# Editing a nanobody against a Streptomyces restriction endonuclease

The target is a restriction endonuclease from Streptomyces, possibly just one domain of it.

Target sequence: MSATGFEQACADLLTRDGFLCPVRVGGAGDLGVDVSARDGEGRLLILQCKQYQNPVGSGHVQKFNGTARPHHGADIPVMVALNGFTQPAVDFAQHHGLILVGRSELKKWAHGQHLYDVIGLENAAL

Starting nanobody binder, numbered sequentially: QVQLQESGGGLVQPGGSLRLSCAASGSIFKIPLMGWYRQDPGKGRELVAIINSRGITRYAGSVKGRFTISRDNAKNTVYLEMSSLKPEDTAVYYCYAVIRTSSGRDEEFWGQGTQVTVSS

Backbone model:
């Protein structure tokens, strides 16, 4: 699966889940945003999607944490990693309230669970 | 095609009130979201308030308690009641909507903007 293919799969899952206007955000100049959408309350959901063969390290998580809210105005920033995250990355995300979707969460999401159920957020009416 | 038309802007003294309106017209099936953004010179657009089709609202912290968003689904119209206006509320206010057109897709739409000026 290509990086672009993985991003599109995440956008398709957001469409299945009833998110509004899920789109792939193009270009390397988007400061690490791969997909955006709005939920039924109008909150801005921003995903960064990593299809790396190895677990994603804390460096990538730290960079995303530094841009998603302050630069892009995200209400709900989520990093998605096809092959999961290292323990240091998980520890950093927990301390900073950043939401990670690793391998086990992605399997639940792909098999039909709504993203918000997978990550423990309350669903907005759509 | 779909159009958003704002009205109700203008000049008002500090402490005053204004009511903005925005009507959506065209080939509209549903309007999941309507709201207002504003833009100061030299800045990007920032959220002021948003309301979904079921009446769930969200506000910027700087306007909570002073501004009230509402919508009339029968008229495809969103309103912003602005009270206790301050000079820092001076901006161009843009209507924003997510609209499902007859094509079946949800798309984002913006109005042309209406100036609000709060000055003595």
């Amino acid at each position: 699966m290509s990086a672009t293919g993985f991003e599109q799969a995440c956008a398709d899952l957001l469409t299945r889940d009833g998110f509004l206007c899920p789109v792939r955000v193009g270009g390397a100049g988007d400061l690490g945003v791969d997909v955006s959408a709005r939920d039924g309350e109008g909150r801005l959901l921003i995903l960064q999607c990593k299809q790396y063969q190895n677990p994603v390290g804390s460096g990538h998580v730290q960079k995303f944490n530094g841009t998603a809210r302050p630069h892009h105005g995200a209400d709900i920033p989520v990093m998605v990693a096809l092959n999961g995250f290292t323990q240091p990355a998980v520890d950093f995300a927990q301390h900073h309230g950043l939401i990670l979707v690793g391998r086990s969460e992605l399997k639940k999401w792909a098999h039909g669970q709504h993203l918000y159920d997978v990550i423990g957020l309350e669903n907005a009416a759509l | 095609q779909v159009q958003l038309q704002e009205s109700g802007g203008g000049l008002v003294q500090p402490g005053g009130s204004l009511r903005l309106s925005c009507a959506a017209s065209g080939s509209i099936f549903k309007i999941p979201l309507m709201g207002w953004y504003r833009q100061d010179p030299g800045k990007g657009r920032e959220l002021v308030a948003i309301i979904n089709s079921r009446g769930i609202t969200r506000y910027a912290g700087s306007v909570k308690g002073r501004f009230t968003i509402s919508r009339d689904n029968a008229k495809n119209t969103v309103y912003l009641e602005m009270s206790s206006l301050k000079p820092e509320d001076t901006a161009v206010y843009y209507c924003y909507a997510v609209i499902r057109t007859s094509s079946g897709r949800d798309e984002e739409f913006w109005g042309q903007g209406t100036q609000v000026t709060v000055s003595s």

Every structure and outcome here is a computer prediction, and nothing has been measured in a laboratory.

## Trial 1

The edit puts glycine in place of binder Tyr96, a CDR3 residue that packs against target Arg38 and hydrogen-bonds to it. When glycine is introduced into the starting design, predicted binding improves greatly, and the variant becomes the best so far, or incumbent.

Gly96 only grazes target Leu20, but the whole binder shifts. Its Tyr37 trades a hydrogen bond with target Arg38 for packing on Leu20, while its Pro32 and Leu33 settle against target Gly40. Removing the bulky ring probably allows a better seating.

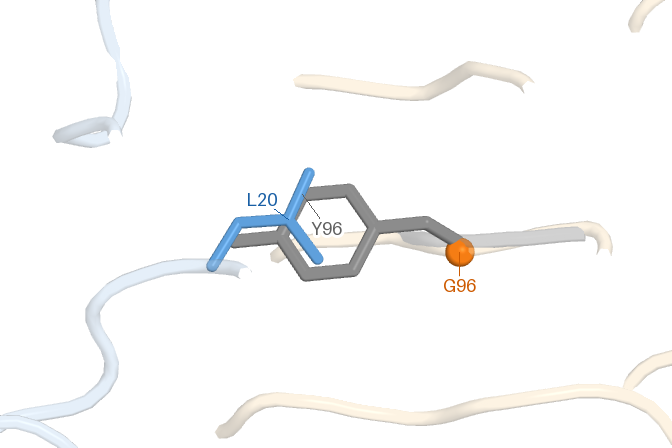
Glycine in place of Tyr96 near target Leu20, with old side chains gray, new ones orange and target residues blue. Each close-up shows one of several predicted models, with close polar atoms joined by dashes; the description keeps to bonds found in a majority of the models.

## Trial 2

Tyrosine goes in place of Ile50 in CDR2, and arginine in place of Asp106 in CDR3. Ile50 packs on target Arg38 and Gly42, while Asp106 brushes target Asp17, Gly18 and Asn123. The pair likely disfavors complex formation strongly, and the incumbent stays.

No reliable pose emerges. Tyrosine may crowd the space that isoleucine fills, but the charge reversal could also be responsible.

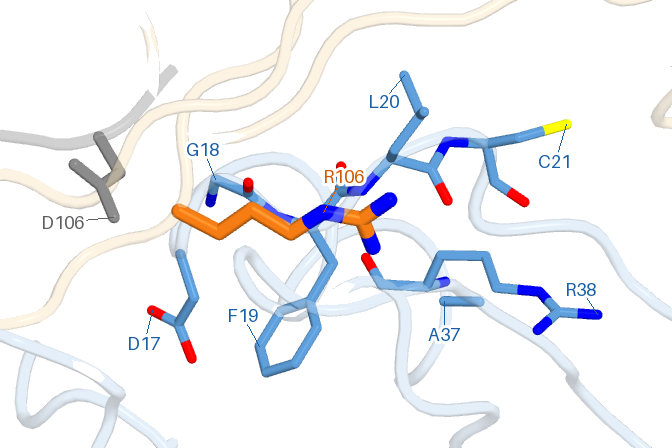
Arginine in place of Asp106, with target Asp17 through Cys21 and Arg38.

## Trial 3

Two CDR3 edits put isoleucine in place of Ala97 and serine in place of Val98. Ala97 lightly touches target Leu20, and Val98 packs against it. Predicted binding strength seems far lower than for the incumbent, so neither edit is kept.

The binder cannot be placed with confidence. Small, polar serine plausibly covers the leucine poorly, although added bulk at 97 may also matter.

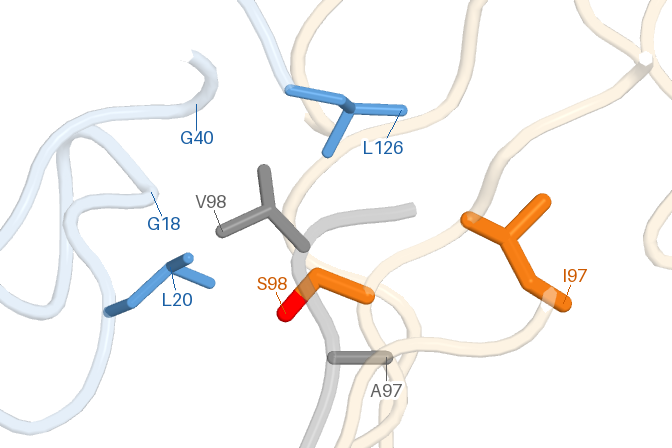
Isoleucine in place of Ala97 and serine in place of Val98, with target Gly18, Leu20 and Gly40.

## Trial 4

Methionine goes in place of Leu33 in CDR1, and glycine in place of Arg100 in CDR3. Leu33 rests on target Leu20, Gly40 and Gly42, whereas Arg100 only skims target Ala125. Per the model, the pair probably lowers affinity sharply, and it is discarded.

The resulting pose is uncertain. Methionine may fit less snugly than branched leucine, or glycine may loosen the loop.

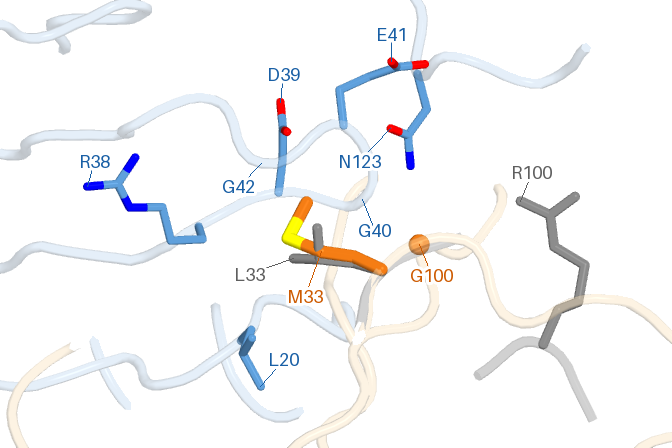
Methionine in place of Leu33 and glycine in place of Arg100, with target Leu20, Gly40, Gly42 and Asn123.

## Trial 5

The edit is arginine in place of Glu108, a CDR3 residue that packs on target Leu20 and hydrogen-bonds to the backbone of target Cys21. Carrying arginine, the binder is predicted to be much weaker than the incumbent, which is retained.

No dependable complex forms in the prediction. The longer, positively charged side chain probably cannot keep the close fit against this stretch of backbone.

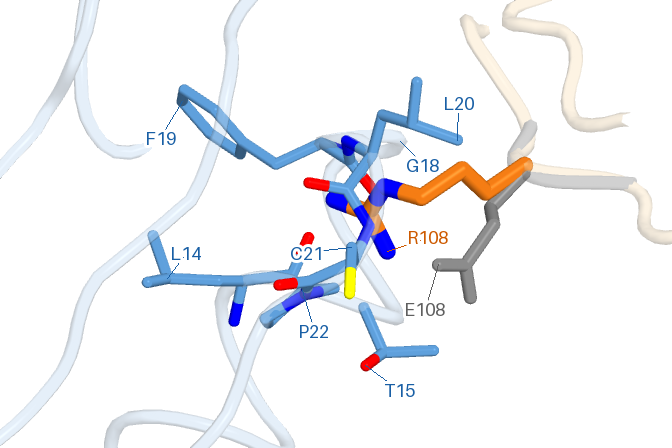
Arginine in place of Glu108, with target Phe19 through Pro22.

## Trial 6

Phenylalanine goes in place of Leu33, and valine in place of Ile50. Leu33 contacts target Leu20, Gly40 and Gly42, and Ile50 contacts target Arg38 and Gly42. The expected effect on affinity is strongly detrimental, so both edits are dropped.

The binder finds no convincing pose. Target glycines let a partner approach their backbone closely, perhaps leaving too little room for a ring at 33, but this trial cannot separate the edits.

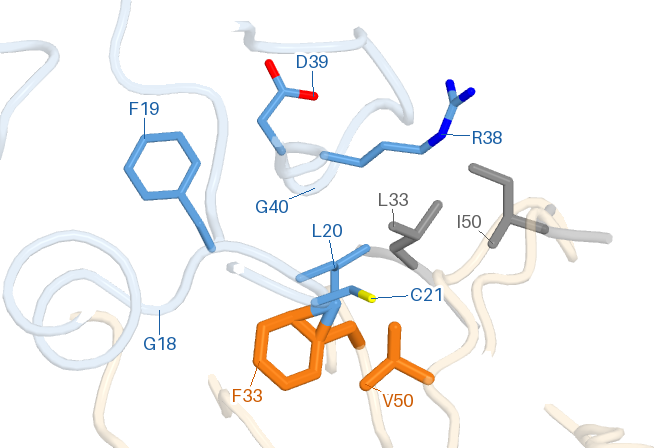
Phenylalanine in place of Leu33 and valine in place of Ile50, with target Leu20, Arg38 and Gly40.

## Trial 7

The edit is tyrosine in place of Arg58 in CDR2. This arginine forms a salt bridge with target Asp75, packs on target Gly42 and hydrogen-bonds to its backbone, despite lying near the like charge of target Arg38. With tyrosine introduced, predicted binding declines steeply, and the incumbent stands.

The placement becomes unreliable. Losing the salt bridge and the arginine's reach probably costs more than any relief from repulsion.

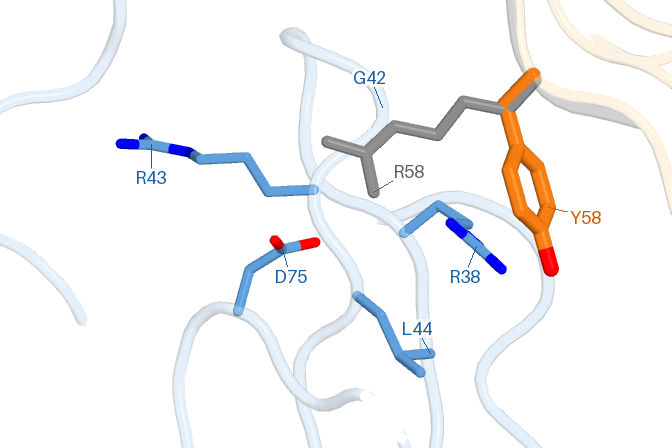
Tyrosine in place of Arg58, with target Arg38, Gly42 and Asp75.

## Trial 8

Arginine goes in place of Asp106, and methionine in place of Glu107, both in CDR3. Each acid only grazes target Gly18, with Asp106 also brushing target Asp17 and Asn123. The pair is predicted to disfavor complex formation heavily and is not carried forward.

No trustworthy pose results, which such faint contacts do not explain. Arg106 features in two large predicted losses, but neither isolates it.

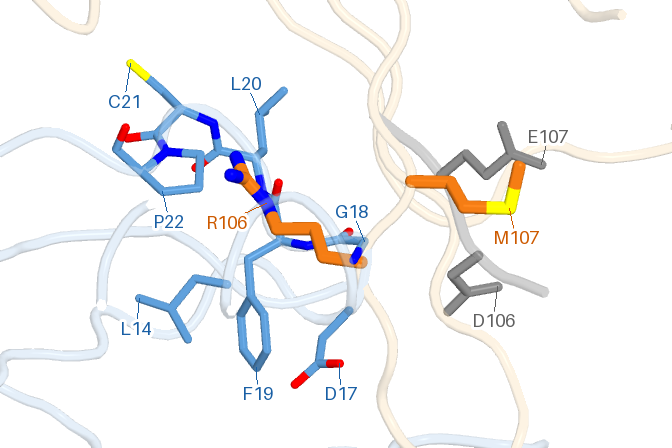
Arginine in place of Asp106 and methionine in place of Glu107, with target Asp17 through Pro22.

## Trial 9

Serine goes in place of Arg100, and glutamine in place of Glu108. Arg100 skims target Ala125, while Glu108 packs on target Leu20 and bonds to the target's Cys21 backbone. Modelled binding strength seems higher than for the incumbent, and this variant replaces it.

Gln108 keeps both contacts, suggesting that shape and hydrogen bonding matter here more than negative charge. Ser100 has no lasting contact, and binder Arg105 now lies near the like-charged target Arg16. These contacts do not explain the gain, and neither edit can claim it alone.

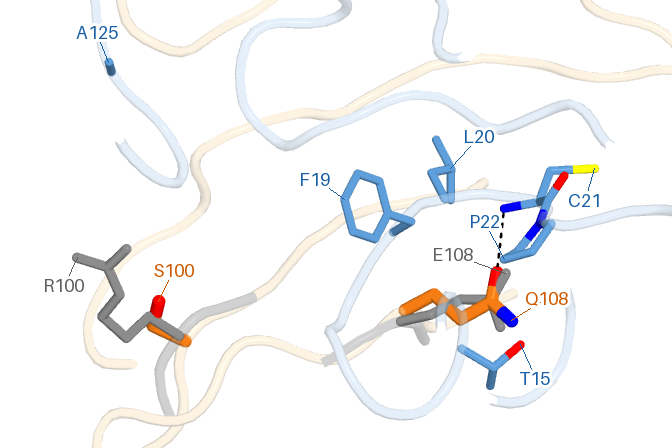
Serine in place of Arg100 and glutamine in place of Glu108, with target Leu20, Cys21 and Ala125.

## Trial 10

The edit is leucine in place of Asn52, a CDR2 residue that packs on target Glu41 and hydrogen-bonds to both its side chain and its backbone. Per the model, leucine probably lowers affinity a great deal, and the incumbent remains.

The prediction settles on no clear pose. Leucine is similar in size to asparagine but has no polar side-chain atoms, so the lost hydrogen bonds are the likely cause.

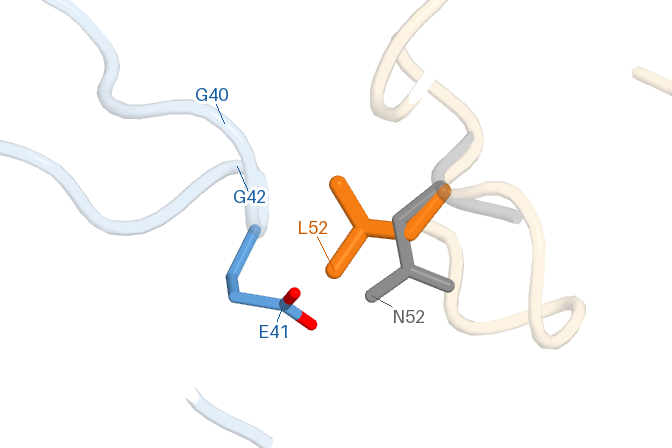
Leucine in place of Asn52, with target Gly40, Glu41 and Gly42.

## Trial 11

Methionine goes in place of Leu33, and phenylalanine in place of Arg58. Leu33 lies on target Leu20, Gly40 and Gly42, while Arg58 packs on Gly42 and pairs with target Asp75. Carrying both, the binder is expected to be far weaker than the incumbent, so they are rejected.

The pose is again doubtful. Like tyrosine, phenylalanine cannot form the salt bridge, which may suffice to explain the loss. Methionine's share is unknown.

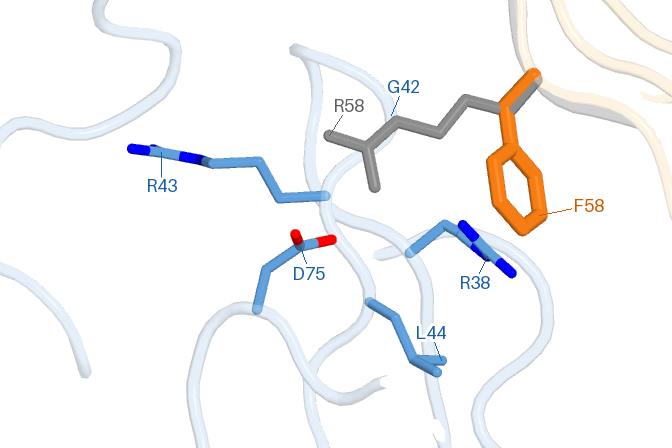
Phenylalanine in place of Arg58, with target Arg38, Gly42 and Asp75.

## Trial 12

Tryptophan goes in place of Arg58, and phenylalanine in place of Gln108. The old residues supply the salt bridge to target Asp75 and the hydrogen bond to target Cys21, packing on target Gly42 and Leu20 respectively. The predicted effect on affinity is severely detrimental, and the incumbent is unchanged.

No credible pose is found. Each edit puts a bulky ring at a polar contact, so either could be responsible.

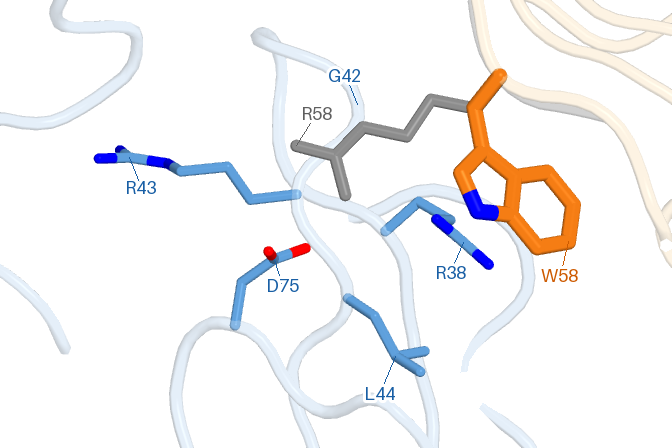
Tryptophan in place of Arg58, with target Arg38, Gly42 and Asp75.

## Trial 13

Valine goes in place of Ile50, and leucine in place of Val98. Ile50 packs on target Arg38 and Gly42, and Val98 on target Leu20. When the pair is introduced, predicted binding improves, making this variant the incumbent.

Leu98 spreads across target Gly18, Phe19 and Leu20, while Val50 only brushes target Leu20, Arg38 and Gly42. Binder Arg105 gains packing on target His114, and Gln108 loses its packing on Leu20. Broader nonpolar contact at 98 is a plausible reason, though not an isolated one. Valine's acceptance here also points toward Phe33 as the problem in trial 6.

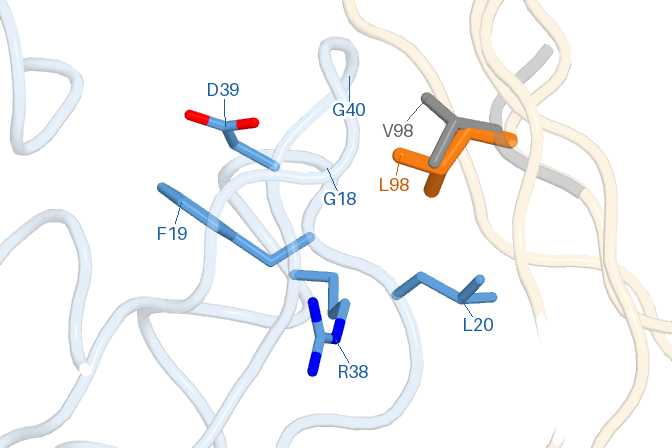
Leucine in place of Val98, with target Gly18, Phe19 and Leu20.

## Trial 14

Tyrosine goes in place of Pro32 in CDR1, and lysine in place of Arg58. Pro32 packs on target Gly40, while Arg58 rests on target Gly42 and pairs with Asp75. The pair likely disfavors complex formation markedly and is set aside.

The binder has no well-defined position. Lysine keeps the charge but lacks arginine's broad hydrogen-bonding tip, while tyrosine may crowd the target or reshape CDR1. Whether lysine alone would serve remains open.

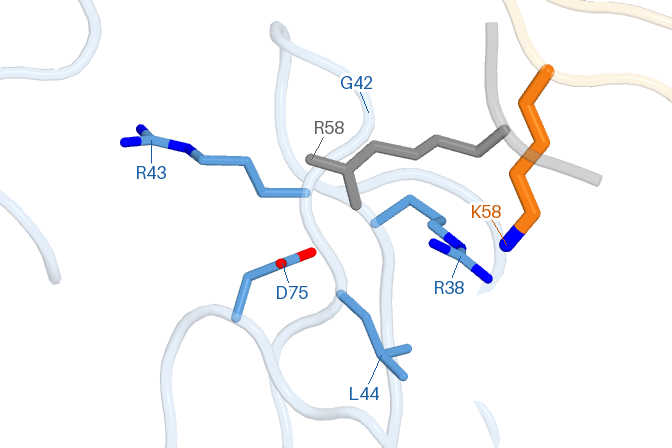
Lysine in place of Arg58, with target Arg38, Gly42 and Asp75.

## Trial 15

The edit is serine in place of Asp106, which now just grazes target Gly18. Predicted binding strength seems about level with that of the incumbent, which is kept.

Ser106 makes the same faint contact. The negative charge appears dispensable at this peripheral position, at least when the replacement is small and polar.

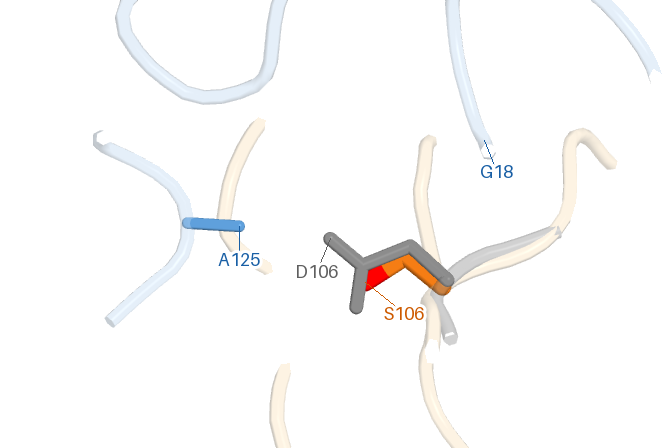
Serine in place of Asp106, with target Gly18 and Ala125.

## Trial 16

Two CDR2 edits put glycine in place of Asn52 and valine in place of Arg54. Both old residues hold target Glu41, Asn52 through hydrogen bonds and packing, and Arg54 through a salt bridge. Per the model, the pair probably lowers affinity substantially, so it is not kept.

Neither new residue maintains a target contact. Farther away, binder Leu98 leaves target Gly18, and binder Arg105 loses its salt bridge with target Asp17 and its packing on His114. Releasing Glu41 seems to loosen the wider interface.

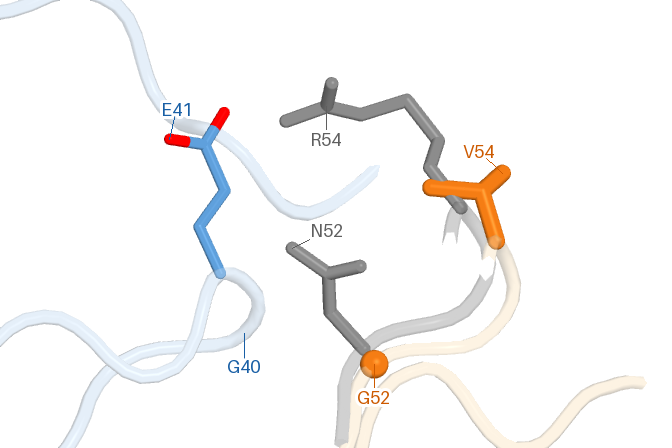
Glycine in place of Asn52 and valine in place of Arg54, with target Gly40 and Glu41.

## Trial 17

The edit is leucine in place of Val50, which lightly touches target Leu20, Arg38 and Gly42. Carrying leucine, the binder is predicted to be about as strong as the incumbent, and valine stays.

Leu50 packs on target Arg38. Binder Arg58 regains its hydrogen bond to the target's Gly42 backbone, and Gln108 its packing on Leu20. The added contacts bring no clear gain, suggesting that this position accepts several aliphatic side chains.

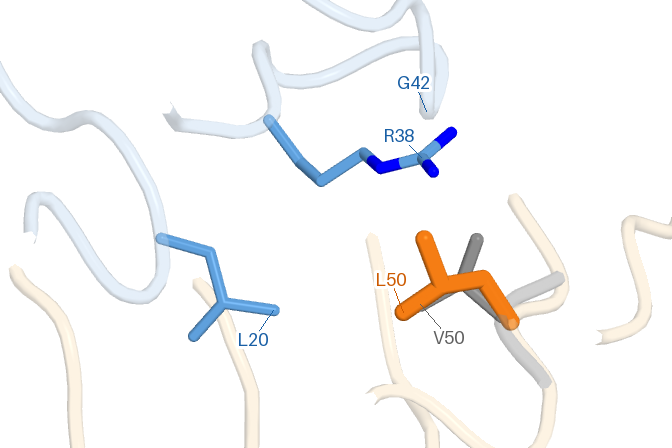
Leucine in place of Val50, with target Leu20, Arg38 and Gly42.

## The final design

The best design comes from trial 13 and carries Val50, Gly96, Leu98, Ser100 and Gln108. It is predicted to bind far better than the starting nanobody, with a confidently modelled interface.

Final sequence: QVQLQESGGGLVQPGGSLRLSCAASGSIFKIPLMGWYRQDPGKGRELVAVINSRGITRYAGSVKGRFTISRDNAKNTVYLEMSSLKPEDTAVYYCGALISTSSGRDEQFWGQGTQVTVSS

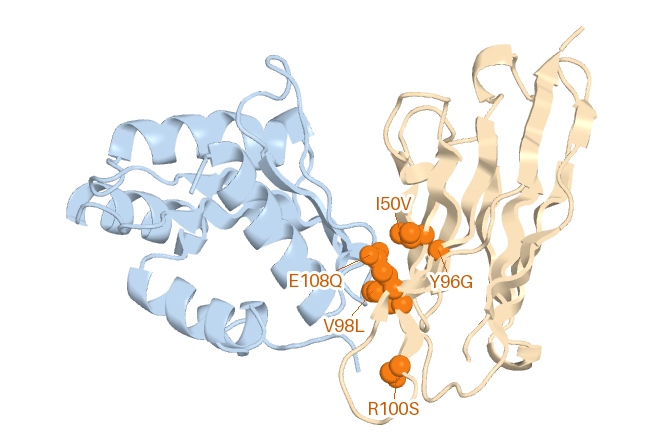
The whole final complex, with the target pale blue, the binder pale orange and side chains that differ from the start as orange spheres.

## What this target wants

The predictions favor nonpolar cover around target Leu20, supplied by binder Leu33, Leu98 and framework residues Tyr37 and Trp110. Binder Pro32 and Leu33 also lie against target Gly40. Glycine at binder position 96 gives the largest predicted gain, apparently by letting the binder reseat, while position 50 accepts valine, isoleucine or leucine.

Around this patch, the predictions favor specific polar partners: binder Asn52 and Arg54 for target Glu41, Arg58 for target Asp75, and glutamine or glutamate at 108 for the target's Cys21 backbone. Binder Arg105 reaches target Asp17, Gly112 and His114, and Lys30 bonds to the backbone of target Ala125, although neither is tested by an edit. Serine is tolerated at the peripheral binder positions 100 and 106.

The clearest things to avoid in the binder are tyrosine at 58 or 96, leucine at 52 and arginine at 108. Other replacements at 58, changes at 32 or 33, tyrosine at 50, serine at 98 and arginine at 106 appear only in disfavored pairs, so the predictions count against them less firmly.